Student: The target is antibiotic biosynthesis monooxygenase from Pseudomonadota: MSNSVKIIAILTARPGKAEALGTLLDSMVAPSRAEPGNLRWDVWQDQNDPGLFVLDELYTDGEAVIAHRETPHFRNYFSKINDLAERTALVLGSVHVA

The starting antibody Fv is: VH: QVQLQESGPGLVKPSETLSLTCTVSGFSHNEEPWHWVRQAPGKGLEWLGVISQYGFTVYNTPFTSRLTISVDTSKNQFSLKLSSVTAADTAVYYCARDDLSFEAHWGQGTLVTVSS VL: EIVLTQSPDFQSVTPKEKVTITCRASQSVGTNLHWYQQKPDQSPKLLIKHASTLASGIPSRFSGSGSGTDFTLTINSLEAEDAATYYCQQKNHFPRTFGQGTKLEIK

Backbone model:
């Protein structure tokens, strides 16, 4: 996938918000995976810190990323995420990917 | 409360490059993509393309060889360049963006005339 | 590319009458179909988002319905200020596309 785009998002729940964050992320899984250009939308949790989550997203190309950002489920997530967590997102191209 | 304003030359000579800037003011989340749309005099609306804050673009098929959309997030500015223009490119050019609630925000539009 | 075909192209209408404008998509766009109003020398104004949701500040005489390929914009009691050109737009596929427009004039 020479044009594929990886997004890694690191989400650290604010105090008392880990459960609400997990619920919000759960709501994103099925709709994001249903998008035509989505190849992966996985949620990972740190084994020591239950409030620390990592999103592993993969898209066919930049068009698919734009389409994702215009969905109702992304807009709902983005409208709530800052109140629930600190968010760092990396938008990555491939260098060596199997 | 998001405000969009197009700016650029109103007259462009045939074969030259049309260049416009859209300035976004008011509060804006960086994750919403920005669109360009045009309307030839007396004609309908034509979607030109879109850009994300990360520089990903999608262009309408007829324009893929002539259109460049770019972004400068530090200035909240989005630019359009259309090369090799002809009289058929005479139109009102709009920048547009949906907010997080899918309410649409359009600039006032700017007329660009392609004429010798 | 998704072609949106509006009907009618033009309609002359009497105030207080019900007006119906249709938009047919060449393939399904789900509910990702939106309606705009445009008056002369103005930017398009969003009326209906996602087929049936009224945009902020839009009078309740406007409504939208439909999904898939067949969509309808209804003005239940036409006002003189509703004289304008109406466009449907789909945001389900790239490129985004507009219908050709429907012009309403007051008799």

Where do they meet?

Tutor: Mostly on the target's helical stretch from G62 to S79, with strand residues V5, R87 and V91 alongside. Hydrophobic target residues such as I66 and F78 lie among the charged R69, E70 and R75. All three heavy CDR loops and CDR-L3 take part. Numbering is sequential along each chain. The structures are computed, as is every verdict on binding; nothing is measured.

Student: What happens in the first round, with heavy S52→T and Y54→L?

Tutor: The pair ranks far lower than the start. In CDR-H2, heavy S52 grazes target I66 and heavy Y54 rests on target V91. The variant cannot be placed reliably, and neither mutation can be blamed alone.

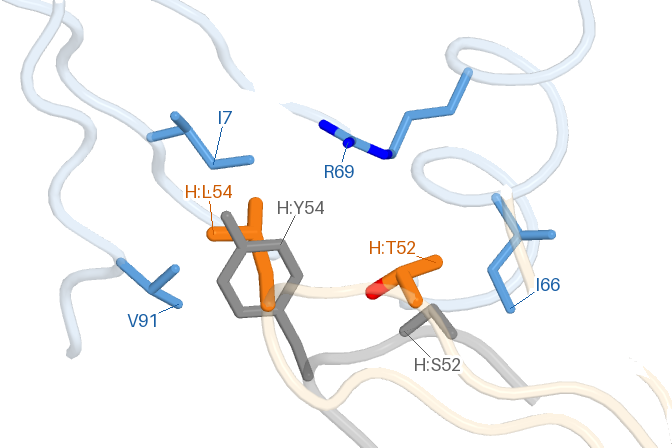
Heavy S52→T and Y54→L near target I7, I66, R69 and V91, with old side chains gray, new ones orange and target residues blue. Only one of the repeated predictions is pictured each time, with dashes for its possible hydrogen bonds; only those that persist from model to model count as bonds in the text.

Student: And heavy Y54→D alone?

Tutor: It ranks higher and becomes the incumbent, the design that further mutations build on. Aspartate keeps the contact with target V91 and adds a salt bridge to target R69. That charge pairing, unavailable to tyrosine, probably explains the gain.

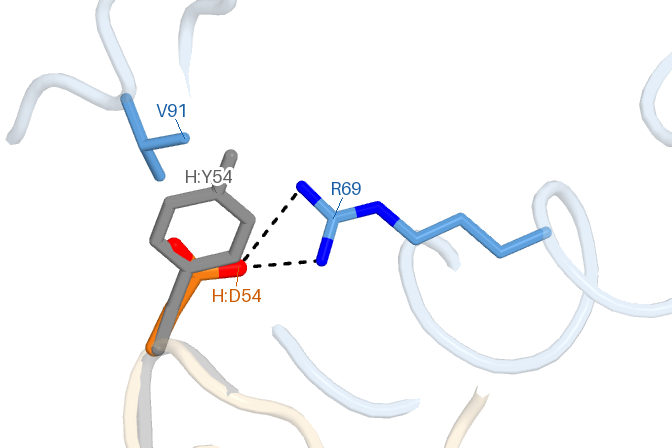
Heavy Y54→D beside target R69 and V91.

Student: What about heavy S52→G with light F94→L?

Tutor: This is predicted to bind far more weakly. In the incumbent, heavy S52 touches target I66, while light F94 in CDR-L3 lies across target E63, I66 and A67. Both side chains shrink, which may loosen that packing, but there is no trustworthy pose to show it.

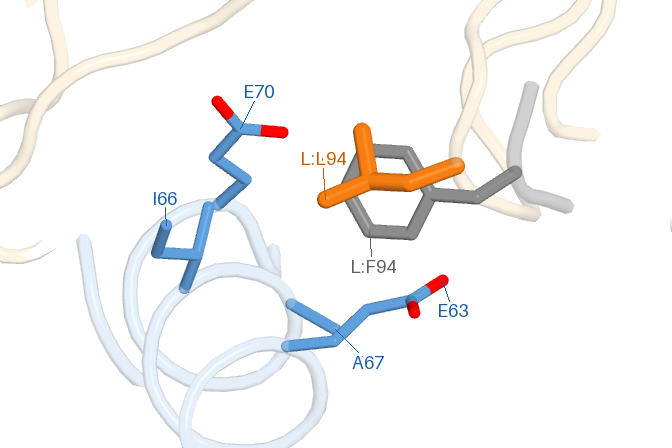
Light F94→L with target E63, I66, A67 and E70.

Student: How does heavy N30→D fare?

Tutor: It scores about level with the incumbent and is not kept. Neither asparagine nor aspartate makes a lasting target contact from this CDR-H1 position.

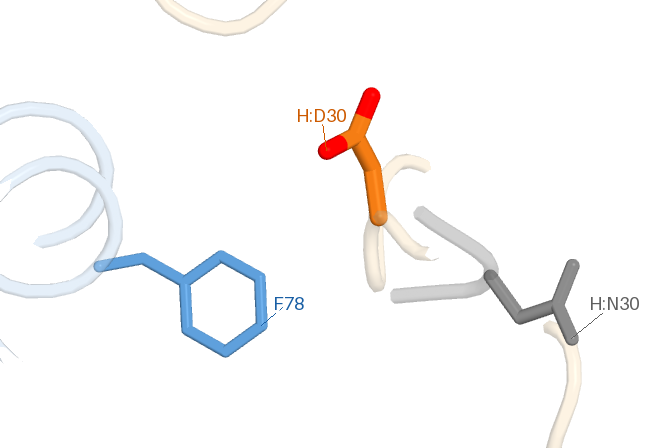
Heavy N30→D near target F78.

Student: And heavy V50→T together with light F94→V?

Tutor: They score far below the incumbent. Heavy 50, in CDR-H2, still meets target I66 as threonine, but valine at light 94 only brushes target E63. Elsewhere, target R75 gains a salt bridge to heavy D98 but also an unfavorable positive neighbor, light R96. The lost ring is a plausible cause, though this round cannot separate the mutations.

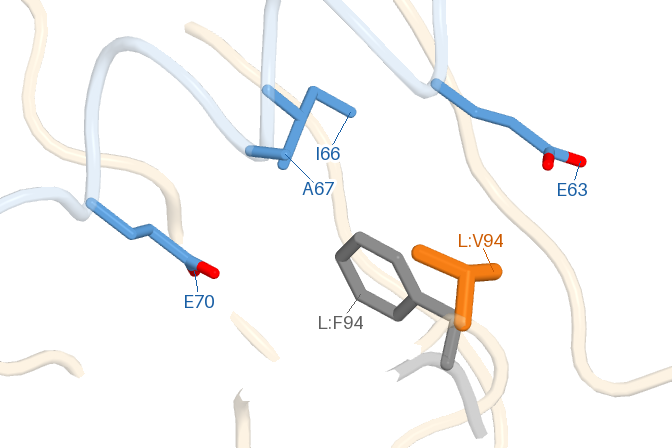
Light F94→V with target E63, I66, A67 and E70.

Student: What does light F94→I do by itself?

Tutor: It is predicted to destabilize the complex greatly. Isoleucine only skims target I66, A67 and E70, and heavy D99 loses its backbone hydrogen bond to target R75. Hydrophobicity alone seems insufficient: a branched side chain apparently cannot cover this helix surface as the flat ring does.

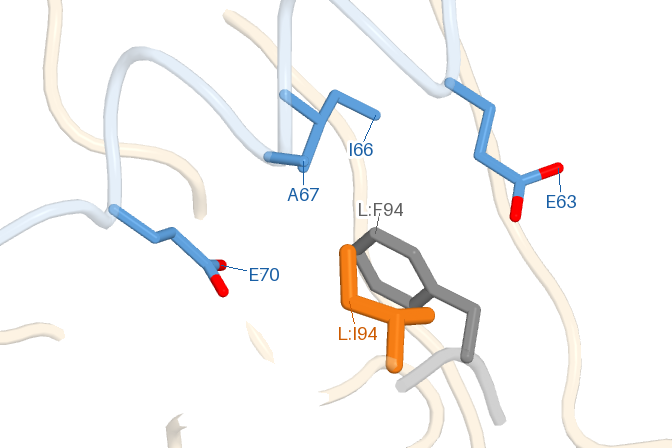
Light F94→I with target E63, I66, A67 and E70.

Student: And heavy D99→A with light F94→L?

Tutor: That ranks far lower, with no dependable pose. The hydrogen bond from heavy D99, in CDR-H3, to target R75 involves backbone, so alanine need not break it. Losing the light F94 ring fits the earlier rounds, but alanine's share is unknown.

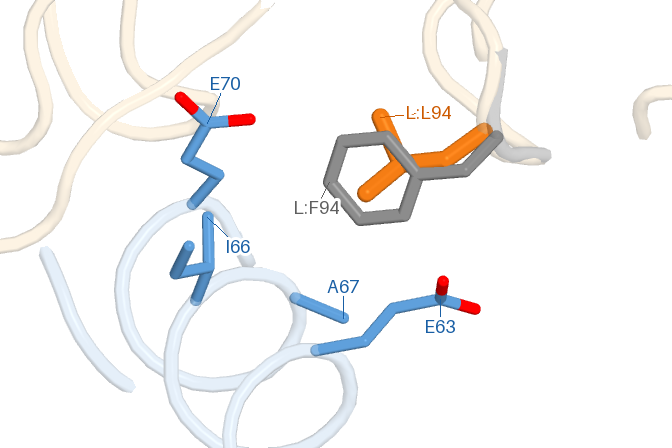
Light F94→L, with the variant laid onto the earlier design's pose, near target E63, I66, A67 and E70.

Student: What comes of heavy F102→V?

Tutor: It is predicted to bind much more weakly. This CDR-H3 phenylalanine lies against target E70, T71, P72 and R75, whereas valine holds no steady contact, probably for lack of reach. Heavy E31 also leaves target F78, and heavy L100 leaves target S79.

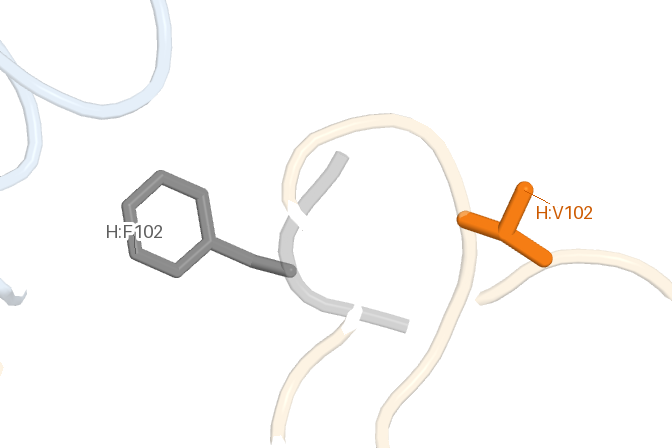
Heavy F102→V, with the old binder laid onto the new pose and no target residue close enough to draw.

Student: And heavy F102→E?

Tutor: It scores above the incumbent and replaces it. Glutamate still lies against target P72 and R75, and forms a salt bridge with that arginine. Heavy E32 and D98 now pair with it too, although the heavy D99 hydrogen bond goes. So the ring is dispensable here, seemingly provided its replacement offers reach and a complementary charge, both of which valine lacks.

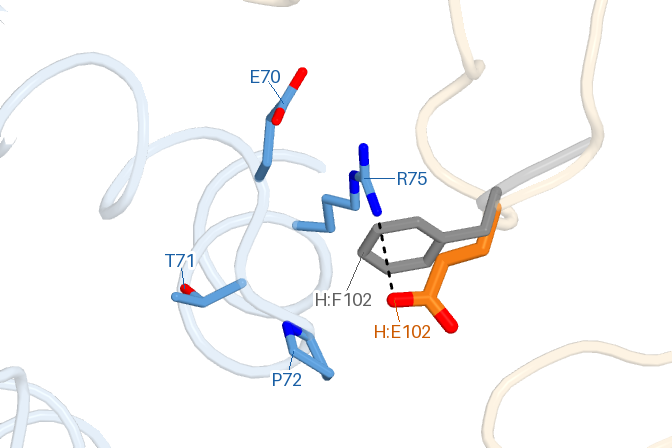
Heavy F102→E with target E70, T71, P72 and R75.

Student: What about heavy F56→D?

Tutor: It ranks far lower. Heavy F56, in CDR-H2, nestles among target V5, G62, V65, I66 and V91, a nonpolar patch where burying a charge should be costly. The antibody adopts a different pose, with the aspartate against target F74 and F78 and bridging to target R69. That salt bridge evidently does not repay the lost packing.

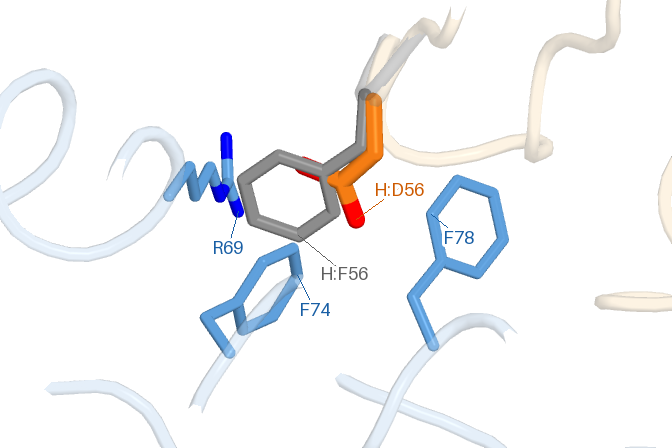
Heavy F56→D, with the old binder laid onto the new pose, near target R69, F74 and F78.

Student: How do heavy H29→D and N30→D do together?

Tutor: They rank higher, and both are carried forward. In CDR-H1, contact with target F78 largely passes from heavy 29 to heavy 30, while heavy D54 slips off target V91. These contacts do not readily explain the gain. Heavy N30→D was neutral alone, but in an earlier background, so the credit stays with the pair.

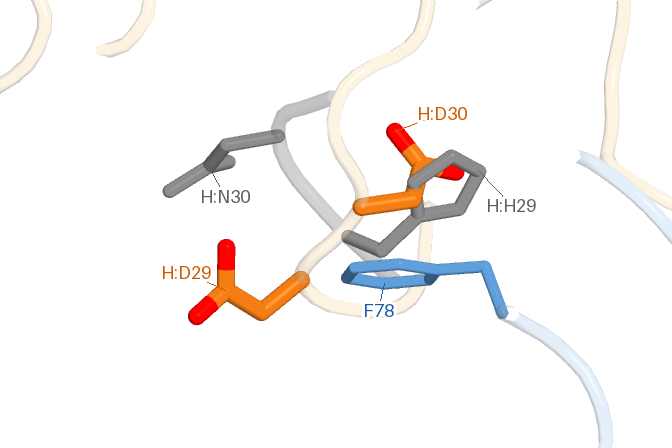
Heavy H29→D and N30→D beside target F78.

Student: And heavy P33→V?

Tutor: It is predicted to destabilize the complex severely. Valine keeps this CDR-H1 proline's contacts with target I66 and E70 and adds target R69, but its neighbors shift: heavy D30 loses its packing against target F78, and heavy E32 against target R75. Proline's rigid backbone may be what holds the loop in shape.

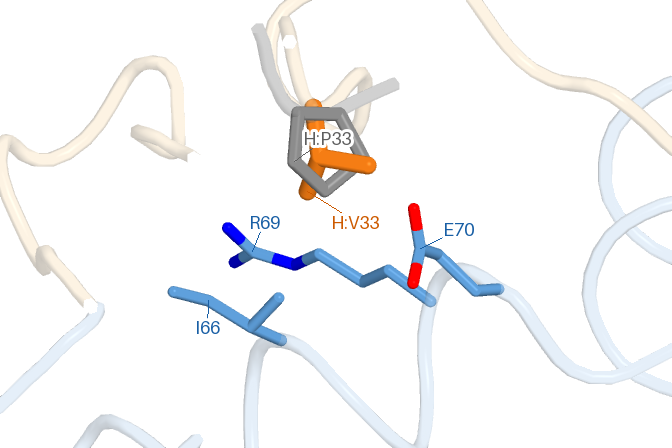
Heavy P33→V with target I66, R69 and E70.

Student: What happens with heavy S52→M and F56→Y?

Tutor: The variant scores far below the incumbent, and its placement is uncertain. Methionine may crowd target I66, where serine fits, and tyrosine would bring a hydroxyl to the nonpolar patch under heavy F56. Either or both could be responsible.

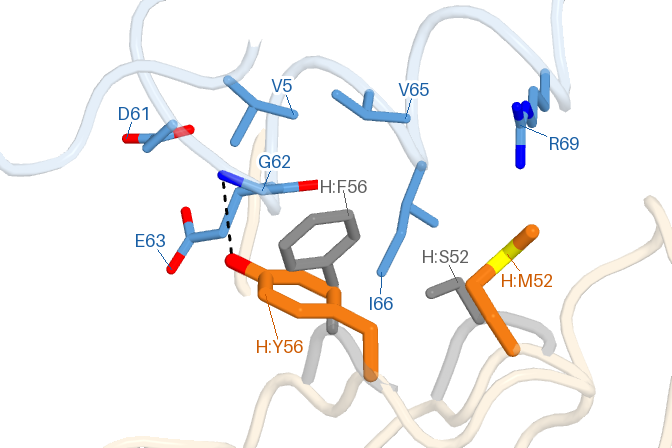
Heavy S52→M and F56→Y near target V5, G62, V65, I66 and their neighbors.

Student: And heavy D30→I?

Tutor: It ranks lower. Aspartate rests on target F78, but isoleucine finds no stable contact, and heavy S52 loses touch with target I66. A hydrophobic side chain near an aromatic ring does not necessarily pack against it; this position may prefer a polar residue.

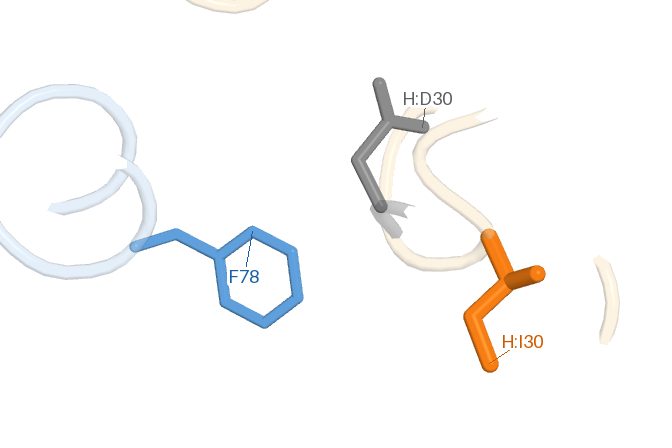
Heavy D30→I near target F78.

Student: What about heavy E31→L?

Tutor: Predicted binding is essentially unchanged, so the incumbent stays. Leucine keeps this CDR-H1 position's packing against target R69, F74 and F78, but gives up the salt bridges to target R69 and R87. Perhaps packing matters most here, or better nonpolar contact offsets the lost charge pairs.

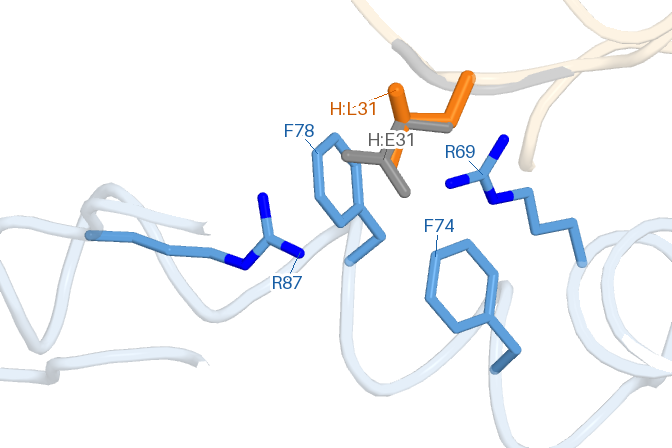
Heavy E31→L with target R69, F74, F78 and R87.

Student: Which design is best overall?

Tutor: The one carrying heavy H29→D, N30→D, Y54→D and F102→E, with the light chain unchanged. It ranks far higher than the start, and its interface is predicted with confidence: VH: QVQLQESGPGLVKPSETLSLTCTVSGFSDDEEPWHWVRQAPGKGLEWLGVISQDGFTVYNTPFTSRLTISVDTSKNQFSLKLSSVTAADTAVYYCARDDLSEEAHWGQGTLVTVSS VL: EIVLTQSPDFQSVTPKEKVTITCRASQSVGTNLHWYQQKPDQSPKLLIKHASTLASGIPSRFSGSGSGTDFTLTINSLEAEDAATYYCQQKNHFPRTFGQGTKLEIK

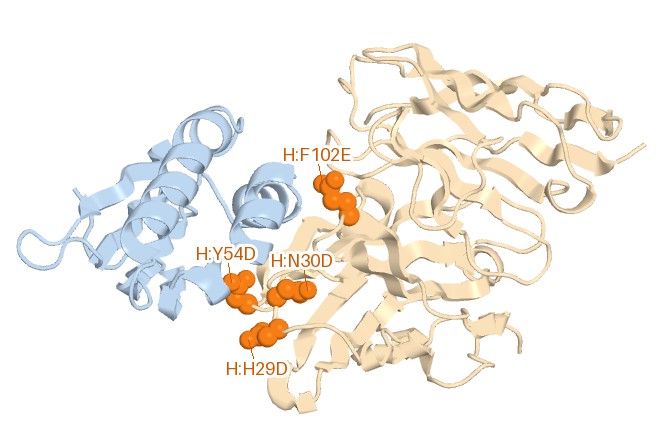
The whole final complex, with the target pale blue, the binder pale orange and the side chains that differ from the start as orange spheres.

Student: So what does this target want from a binder?

Tutor: The predictions favor aromatic packing around target I66, from phenylalanines at heavy 56 and light 94, combined with acidic partners for the target's arginines: heavy D54 for R69, and heavy E102, E32 and D98 for R75. Heavy H35 and light R96 supply polar partners for target E70, though neither was varied. In CDR-H1, they favor proline at heavy 33 and the aspartate pair at heavy 29 and 30, while heavy 31 accepts glutamate or leucine.

They disfavor aliphatic replacements at light 94, valine at heavy 33 or 102, and isoleucine at heavy 30. Heavy S52 is safest left alone, although it changed only alongside other mutations. Negative charge is predicted to help where it reaches an arginine within the existing pose, and is best kept off the nonpolar patch that heavy F56 covers.